# Redesigning a minibinder for a Nocardia protein

The target was a phage integrase SAM-like domain-containing protein from Nocardia.

Target sequence: MAGLIDRVGIDEALKVVETEQEAEFGTVLLVEWLTKYVNSLTGVQDDGRRKYLAYIRNDIIPFFGERAPLDAVTQDTDAAWIVYLQQDKGNAPKTISDKHAILSAMLRAAVEQRPVPLLPYNPCAGMRLPRHDWA

Starting binder sequence: MEDLSKYYTIKRRRGRYDLQFSPDAPLPKEVKERLRAKYGFVRLDSEEEAREIAEEIMEDARRIEEEIERRR

This is the structural model for those sequences.
């Protein structure tokens, strides 16, 4: 068993940021909510639905992880995801904008859930996206 | 030599721990992709779970590297 992450090393690696002030919301998994949302859409052709499911499988979950809770998406992680799409996936600005718009819509739906919202606000709202003239 | 903070970050929120795998981890691309898919963000209920997940990340990194080397 490797000693790189023994108790002493792990304790030193644990950088704990003090308690957040915003309310903590439920433990619904990101992948579960996004998949449920896409599968519940009406008026979407099969090709559109397959495209959104592919975004979840190939672009969203590979960054956030299969175990990520819904509230793992924050302003900071949304920004990091945009960098991931640009740098790791090599997406052009238009493609990034399209993928981000879908994620934002899915999270807006989570905010709008009743009787209890799944999120307090949409972390994707107001996010600055790469433009075609950035490069 | 190994700075474990290069592999993930942990934030404590209201008695729970949010572990996020670092997109800048100094690992080969395929290793990072597979680790990010499994551990990209994990919410944990205890510091002990955070230690366990950190150990899992390091062990999985080694296993994935070995698998990649065998393909060569």

Nothing was measured in the laboratory: every structure and every change in binding was a prediction.

## 1. R12K, R13E and E59Q

In the starting binder, the first reference, Arg12 rested against target Val16 and Arg13 formed a salt bridge with target Glu20, while Glu59 had no lasting partner. With R12K, R13E and E59Q, the predicted association deteriorated. The variant could not be placed reliably on the target. Reversing the charge opposite Glu20 may have hurt, but that mutation was not isolated.

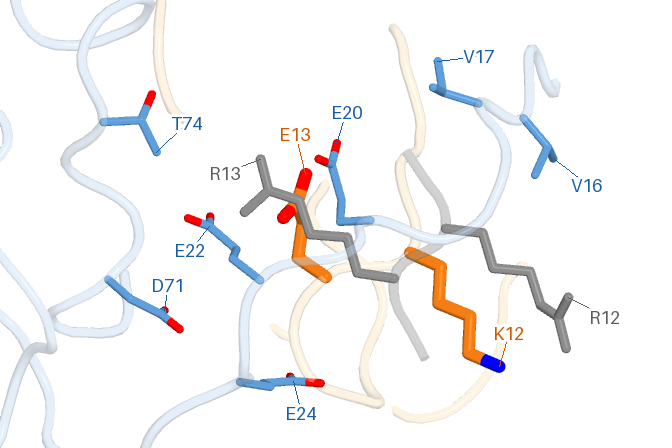
R13E and R12K overlaid on the reference pose near target Val16 and Glu20, with old side chains gray, new ones orange and target residues blue. Throughout, dashed lines are the polar contacts of just the one model drawn; the description keeps to bonds found in a majority of the models.

## 2. R14V, E33D and F41M

Binder Arg14 hydrogen-bonded to the backbone of target Glu22, and Glu33 grazed target Pro62. Binder Phe41 made backbone hydrogen bonds with target Phe64 and Ala68 and lay against Ala68, Pro69 and Ala72. In predicted binding, the three mutations were a step backward. No dependable pose emerged, and any of them could have been responsible.

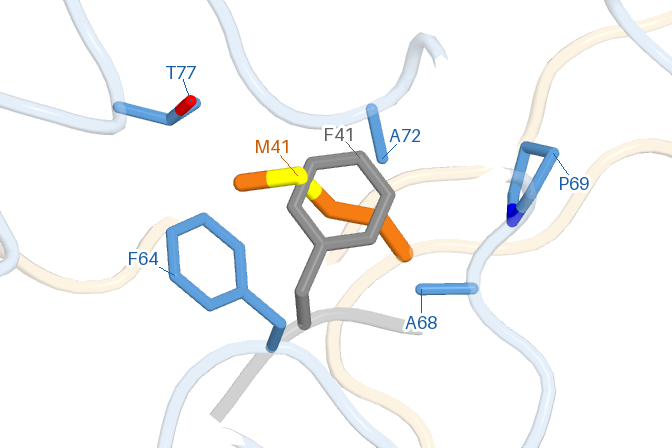
F41M beside target Phe64, Ala68, Pro69, Ala72 and Thr77.

## 3. A37N

Ala37, in the binder's second helix, shared a backbone hydrogen bond with target Glu66. Following A37N, modelled binding was reduced. The new contacts were uncertain. Asparagine can make the same backbone bond, so its larger side chain perhaps fitted poorly where the chains came close.

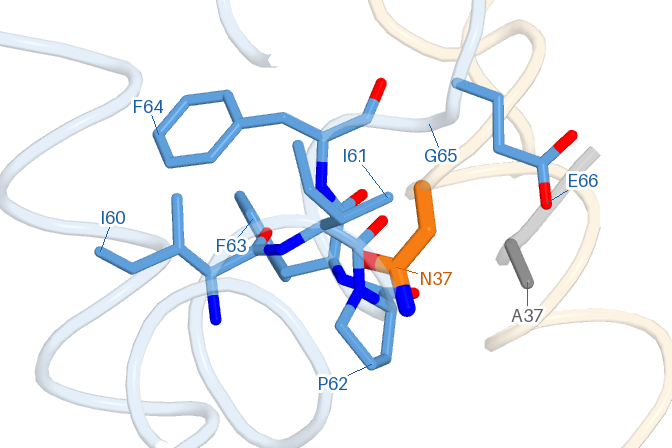
A37N overlaid on the reference pose beside target Ile60 through Glu66.

## 4. E47F

Glu47, in the binder's third helix, leaned on target Leu14 and sat near the similarly charged target Asp11. The predicted grip of the E47F variant loosened. Its position on the target was unresolved. Removing a repulsion and offering leucine a nonpolar neighbor seemed chemically sensible, and the contacts did not explain the loss.

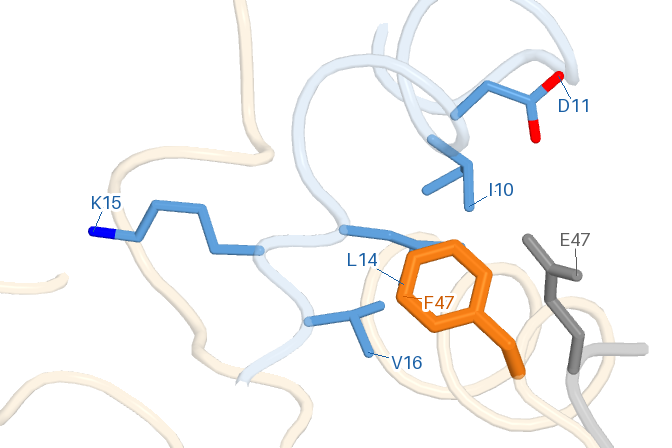
E47F overlaid on the reference pose near target Asp11 and Leu14.

## 5. F41L

This mutation changed only Phe41, on the binder's third strand, which covered target Ala68, Pro69 and Ala72. With F41L, the computed association seemed to weaken, leaving no trustworthy pose. Leucine kept the hydrophobic character but lacked the flat ring, suggesting that shape mattered here too.

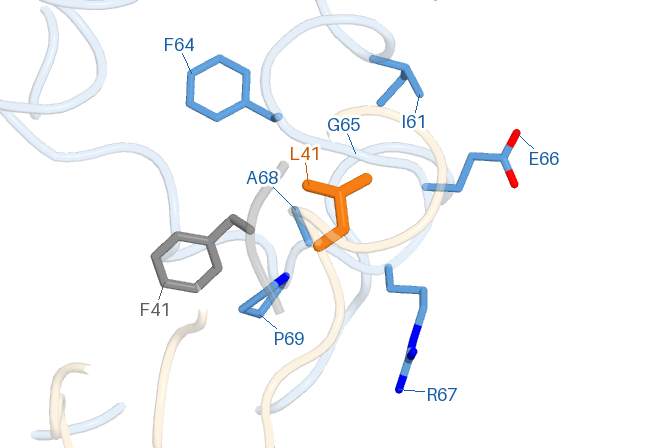
F41L overlaid on the reference pose near target Phe64, Ala68 and Pro69.

## 6. R43I

Further along that strand, binder Arg43 formed salt bridges with target Glu24 and Asp71 and lay across Pro69. For modelled binding, R43I was a setback from the reference. The variant had no clear placement. Isoleucine can offer nonpolar contact but cannot pair with carboxylates, so losing the charge was the likely cost.

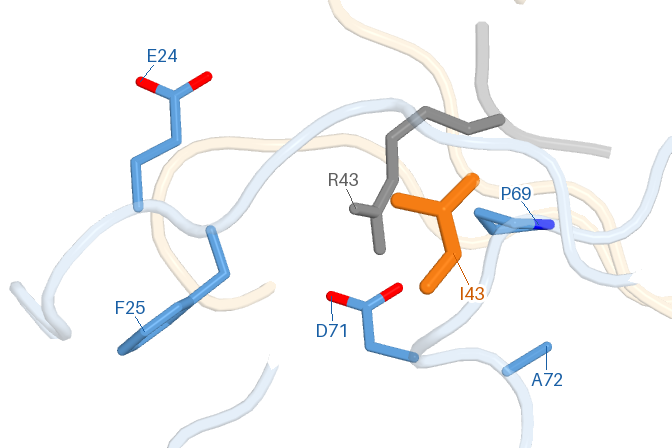
R43I beside target Glu24, Pro69 and Asp71.

## 7. I68V

Ile68, near the end of the binder's third helix, had no consistent contact with the target. Following I68V, predicted binding was enhanced, and this variant became the reference. Valine found no partner either, while binder Arg16 lost its salt bridge with target Glu24. The contacts did not explain the gain; shortening the side chain may have acted indirectly through the binder's fold.

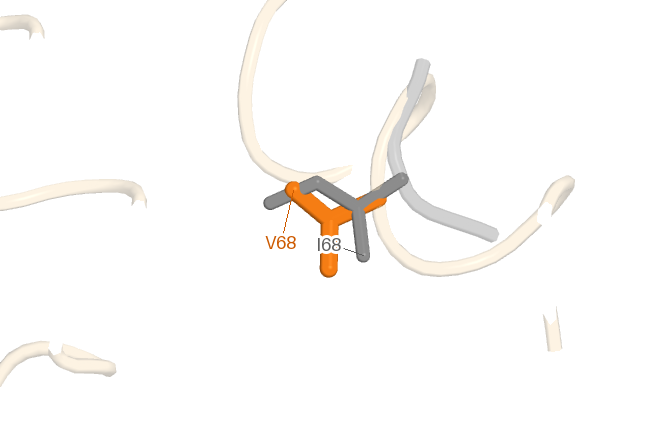
I68V with the old binder overlaid on the new pose and no target residue close enough to draw.

## 8. V42L, I53M and A61L

Binder Val42 pressed against target Arg67, which binder Ile53 only brushed, while Ala61 in the third helix had no regular partner. The modelled grip of this variant loosened sharply, and no reliable arrangement emerged. Crowding around Arg67 was plausible, although the three effects could not be separated.

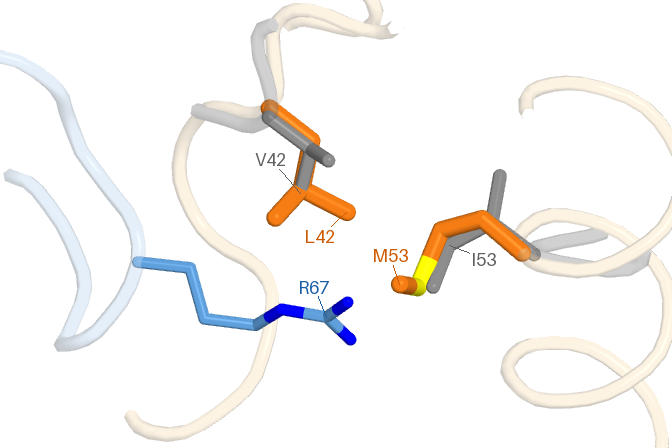
V42L and I53M overlaid on the reference pose beside target Arg67.

## 9. R51E

Arg51, in the binder's third helix, had originally touched target Ile10 and paired with Asp11, but held neither contact steadily in the current reference. With R51E, the predicted association deteriorated. Glutamate gained no partner, the binder shifted, and binder Glu56 lost its salt bridge with target Arg67. Longer-range repulsion from the acidic target surface may have contributed.

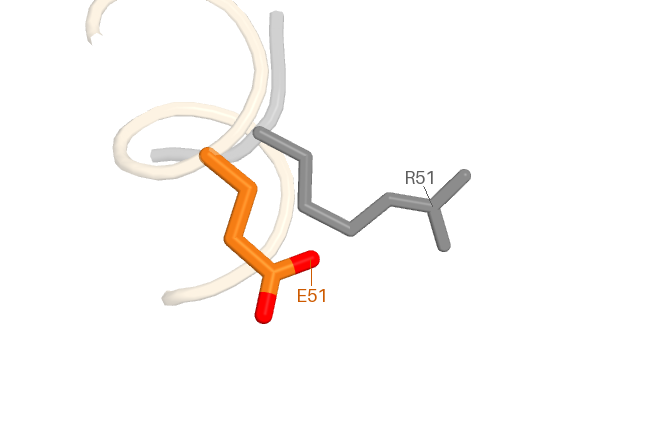
R51E with the old binder overlaid on the new pose and no target residue near enough to draw.

## 10. F41I

Binder Phe41 still covered target Ala68, Pro69 and Ala72, with backbone bonds to Phe64 and Ala68. In computed binding, F41I was a large step backward. Its contacts could not be assigned. Isoleucine branches next to the backbone and perhaps could not take the ring's place in this particular sequence background.

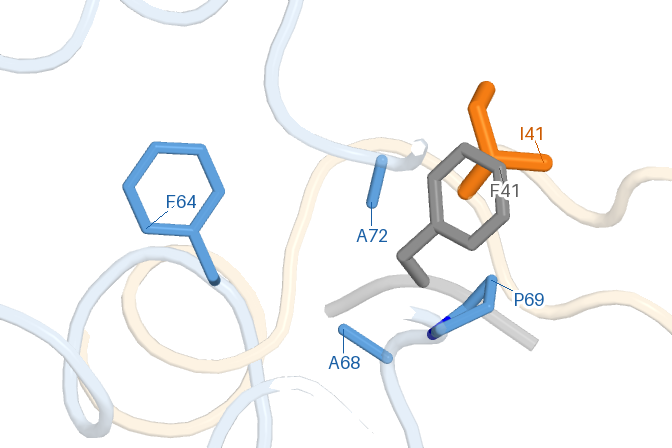
F41I overlaid on the reference pose near target Phe64, Ala68, Pro69 and Ala72.

## 11. V42L

Val42, on the binder's third strand, rested against target Arg67. Following V42L alone, predicted binding was reduced, and the pose became uncertain. The longer leucine may have fitted poorly beside the arginine. This mutation could therefore have accounted for part of the larger loss in variant 8.

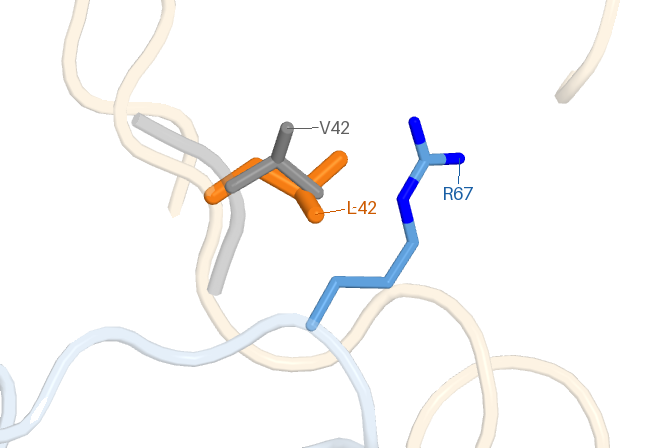
V42L overlaid on the reference pose beside target Arg67.

## 12. D3E, D24N and F41I

Binder Asp3, in the first helix, and Asp24, in a loop, lacked steady partners, while Phe41 lay over target Ala68, Pro69 and Ala72. The predicted grip of this variant tightened, and all three mutations joined I68V in the reference.

The binder shifted. Its Ile41 kept the backbone bond to target Phe64 and nestled against Phe64, Ala72 and Thr77, while binder Val42 eased away from target Arg67. F41I alone had fared far worse against the same reference, so D3E, D24N or both evidently changed its effect. Neither new residue touched the target consistently, leaving the mechanism unexplained.

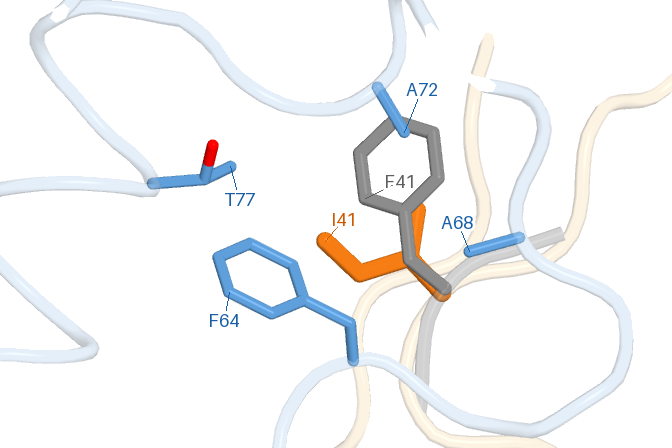
F41I with the old binder overlaid on the new pose, beside target Phe64, Ala68, Ala72 and Thr77.

## 13. I53M

Ile53, in the binder's third helix, made only glancing contact with target Arg67. With I53M, the modelled association deteriorated greatly. Methionine lay more fully against Arg67, and the pose moved. The added contact may have come at the expense of the wider fit.

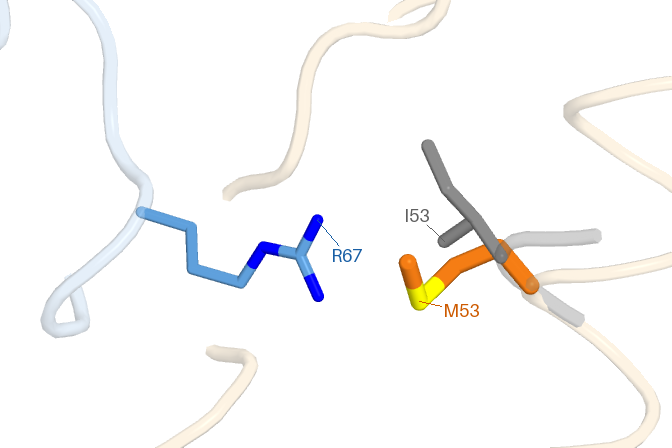
I53M beside target Arg67.

## 14. D45N, E47R and I53K

Binder Asp45, in a loop, skimmed target Val17, Glu47 leaned on target Leu14, and Ile53 brushed target Arg67. For predicted binding, these mutations were a major step backward. No credible pose remained. Lysine near Arg67 could have been repulsive, but the loss could not be assigned to one mutation.

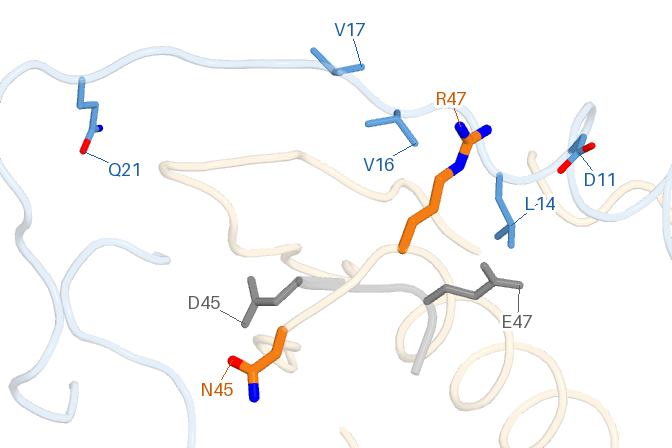
E47R and D45N near target Asp11, Leu14 and Val17.

## 15. A61L

Ala61, in the binder's third helix, had no persistent target contact. Following A61L, computed binding was enhanced, and the mutation was carried into the reference. Leucine likewise found no partner, so the contacts gave no explanation; it may have steadied the helix or the binder's core. In variant 8, its companions had perhaps masked any benefit.

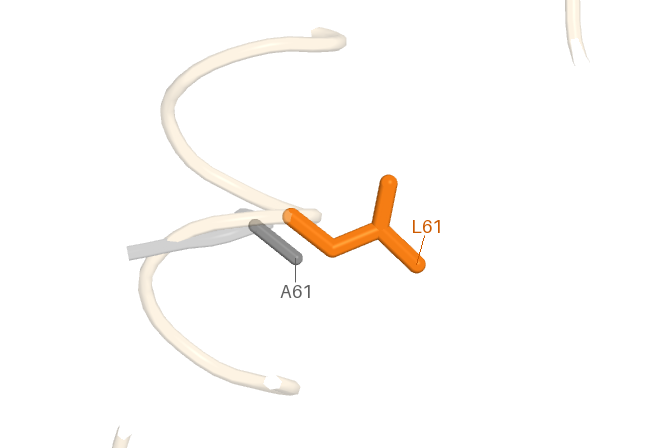
A61L, with no target residue close enough to draw.

## 16. Q20L, A37R and V42Y

Gln20, on the binder's second strand, grazed target Thr77. Binder Ala37 held its backbone bond with target Glu66, and Val42 lightly touched target Arg67. The predicted grip of this variant loosened markedly, and its placement was unclear. Extra bulk at binder positions 37 and 42 was a plausible cause, consistent with A37N and V42L, though not isolated here.

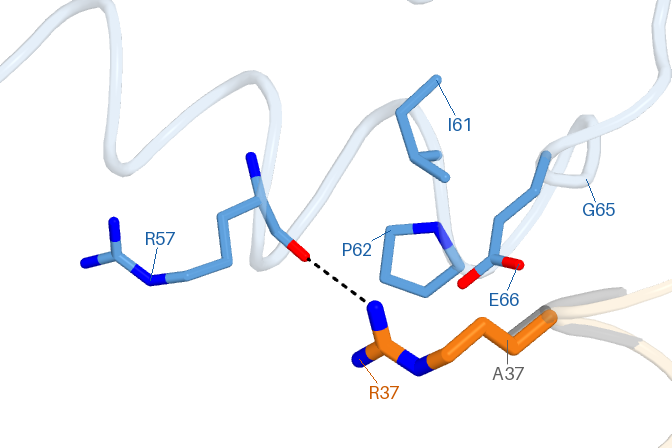
A37R near target Ile61, Pro62, Gly65 and Glu66.

## 17. S5D, R12A and I41T

Ser5, in the binder's first helix, had no regular partner, and Arg12 just reached target Val16. Binder Ile41 sat against target Phe64, Ala72 and Thr77, now with backbone bonds to both Phe64 and Ala68. With these mutations, the modelled association deteriorated severely. The new contacts were unresolved. The smaller, more polar threonine may have filled that site poorly, although the other mutations could have contributed.

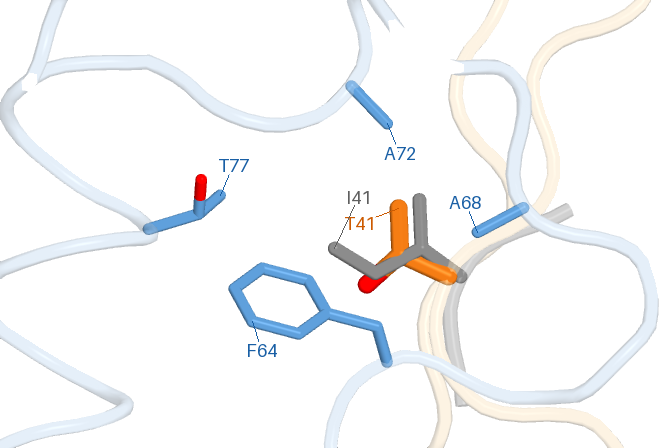
I41T overlaid on the reference pose near target Phe64, Ala68, Ala72 and Thr77.

## 18. I53F

Binder Ile53 still only brushed target Arg67. In predicted binding, I53F was a large step back from the reference. Phenylalanine touched Arg67 just as lightly, the pose shifted, and binder Lys11 gained a salt bridge with target Asp76. Together with I53M, this suggested that isoleucine's shape helped position the binder despite its scant direct contact.

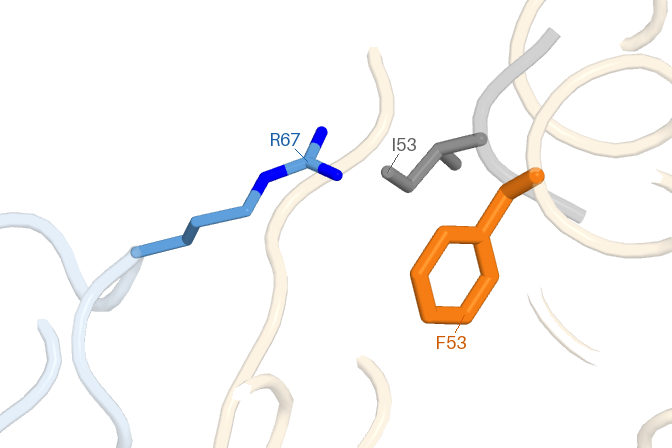
I53F beside target Arg67.

## The best design

Variant 15, carrying D3E, D24N, F41I, A61L and I68V, was the best overall. It had a confidently modelled interface and was predicted to bind far better than the starting binder.

Final binder sequence: MEELSKYYTIKRRRGRYDLQFSPNAPLPKEVKERLRAKYGIVRLDSEEEAREIAEEIMEDLRRIEEEVERRR

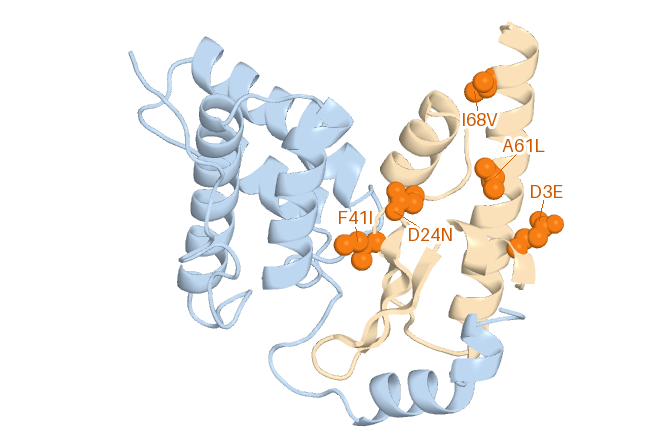
The whole final complex, with the target pale blue, the binder pale orange and side chains that differ from the start as orange spheres.

## What this target wanted from a binder

The predictions favored a binder whose backbone hydrogen-bonded along the target's Phe64 to Ala68 segment: binder Ala37 and Lys38 to Glu66, and binder Ile41 to Phe64 and Ala68. Position 41 suited a hydrophobic side chain, but isoleucine surpassed phenylalanine only alongside D3E and D24N.

Arginines supplied both charge and nonpolar contact around this center. Binder Arg36 lay against target Phe63 and Tyr84 and paired with Asp88, while binder Arg43 covered target Pro69 and paired with Asp71. Target Arg67 met the binder's aromatic Tyr39 and acidic Glu56. Further out, binder Arg13 paired with target Asp76, and binder Ile10, Tyr17 and Glu47 covered the target's nonpolar Ile5, Ala13, Leu14 and Val16. Most of these binder residues were never mutated alone, so their importance was inferred from the structure.

The predictions disfavored enlarging binder Ala37 or Val42, replacing Ile53 or Glu47, removing the charge of Arg43 and reversing that of Arg51. They favored Leu61 and Val68, neither of which steadily touched the target, suggesting that the fold behind the interface deserved attention too.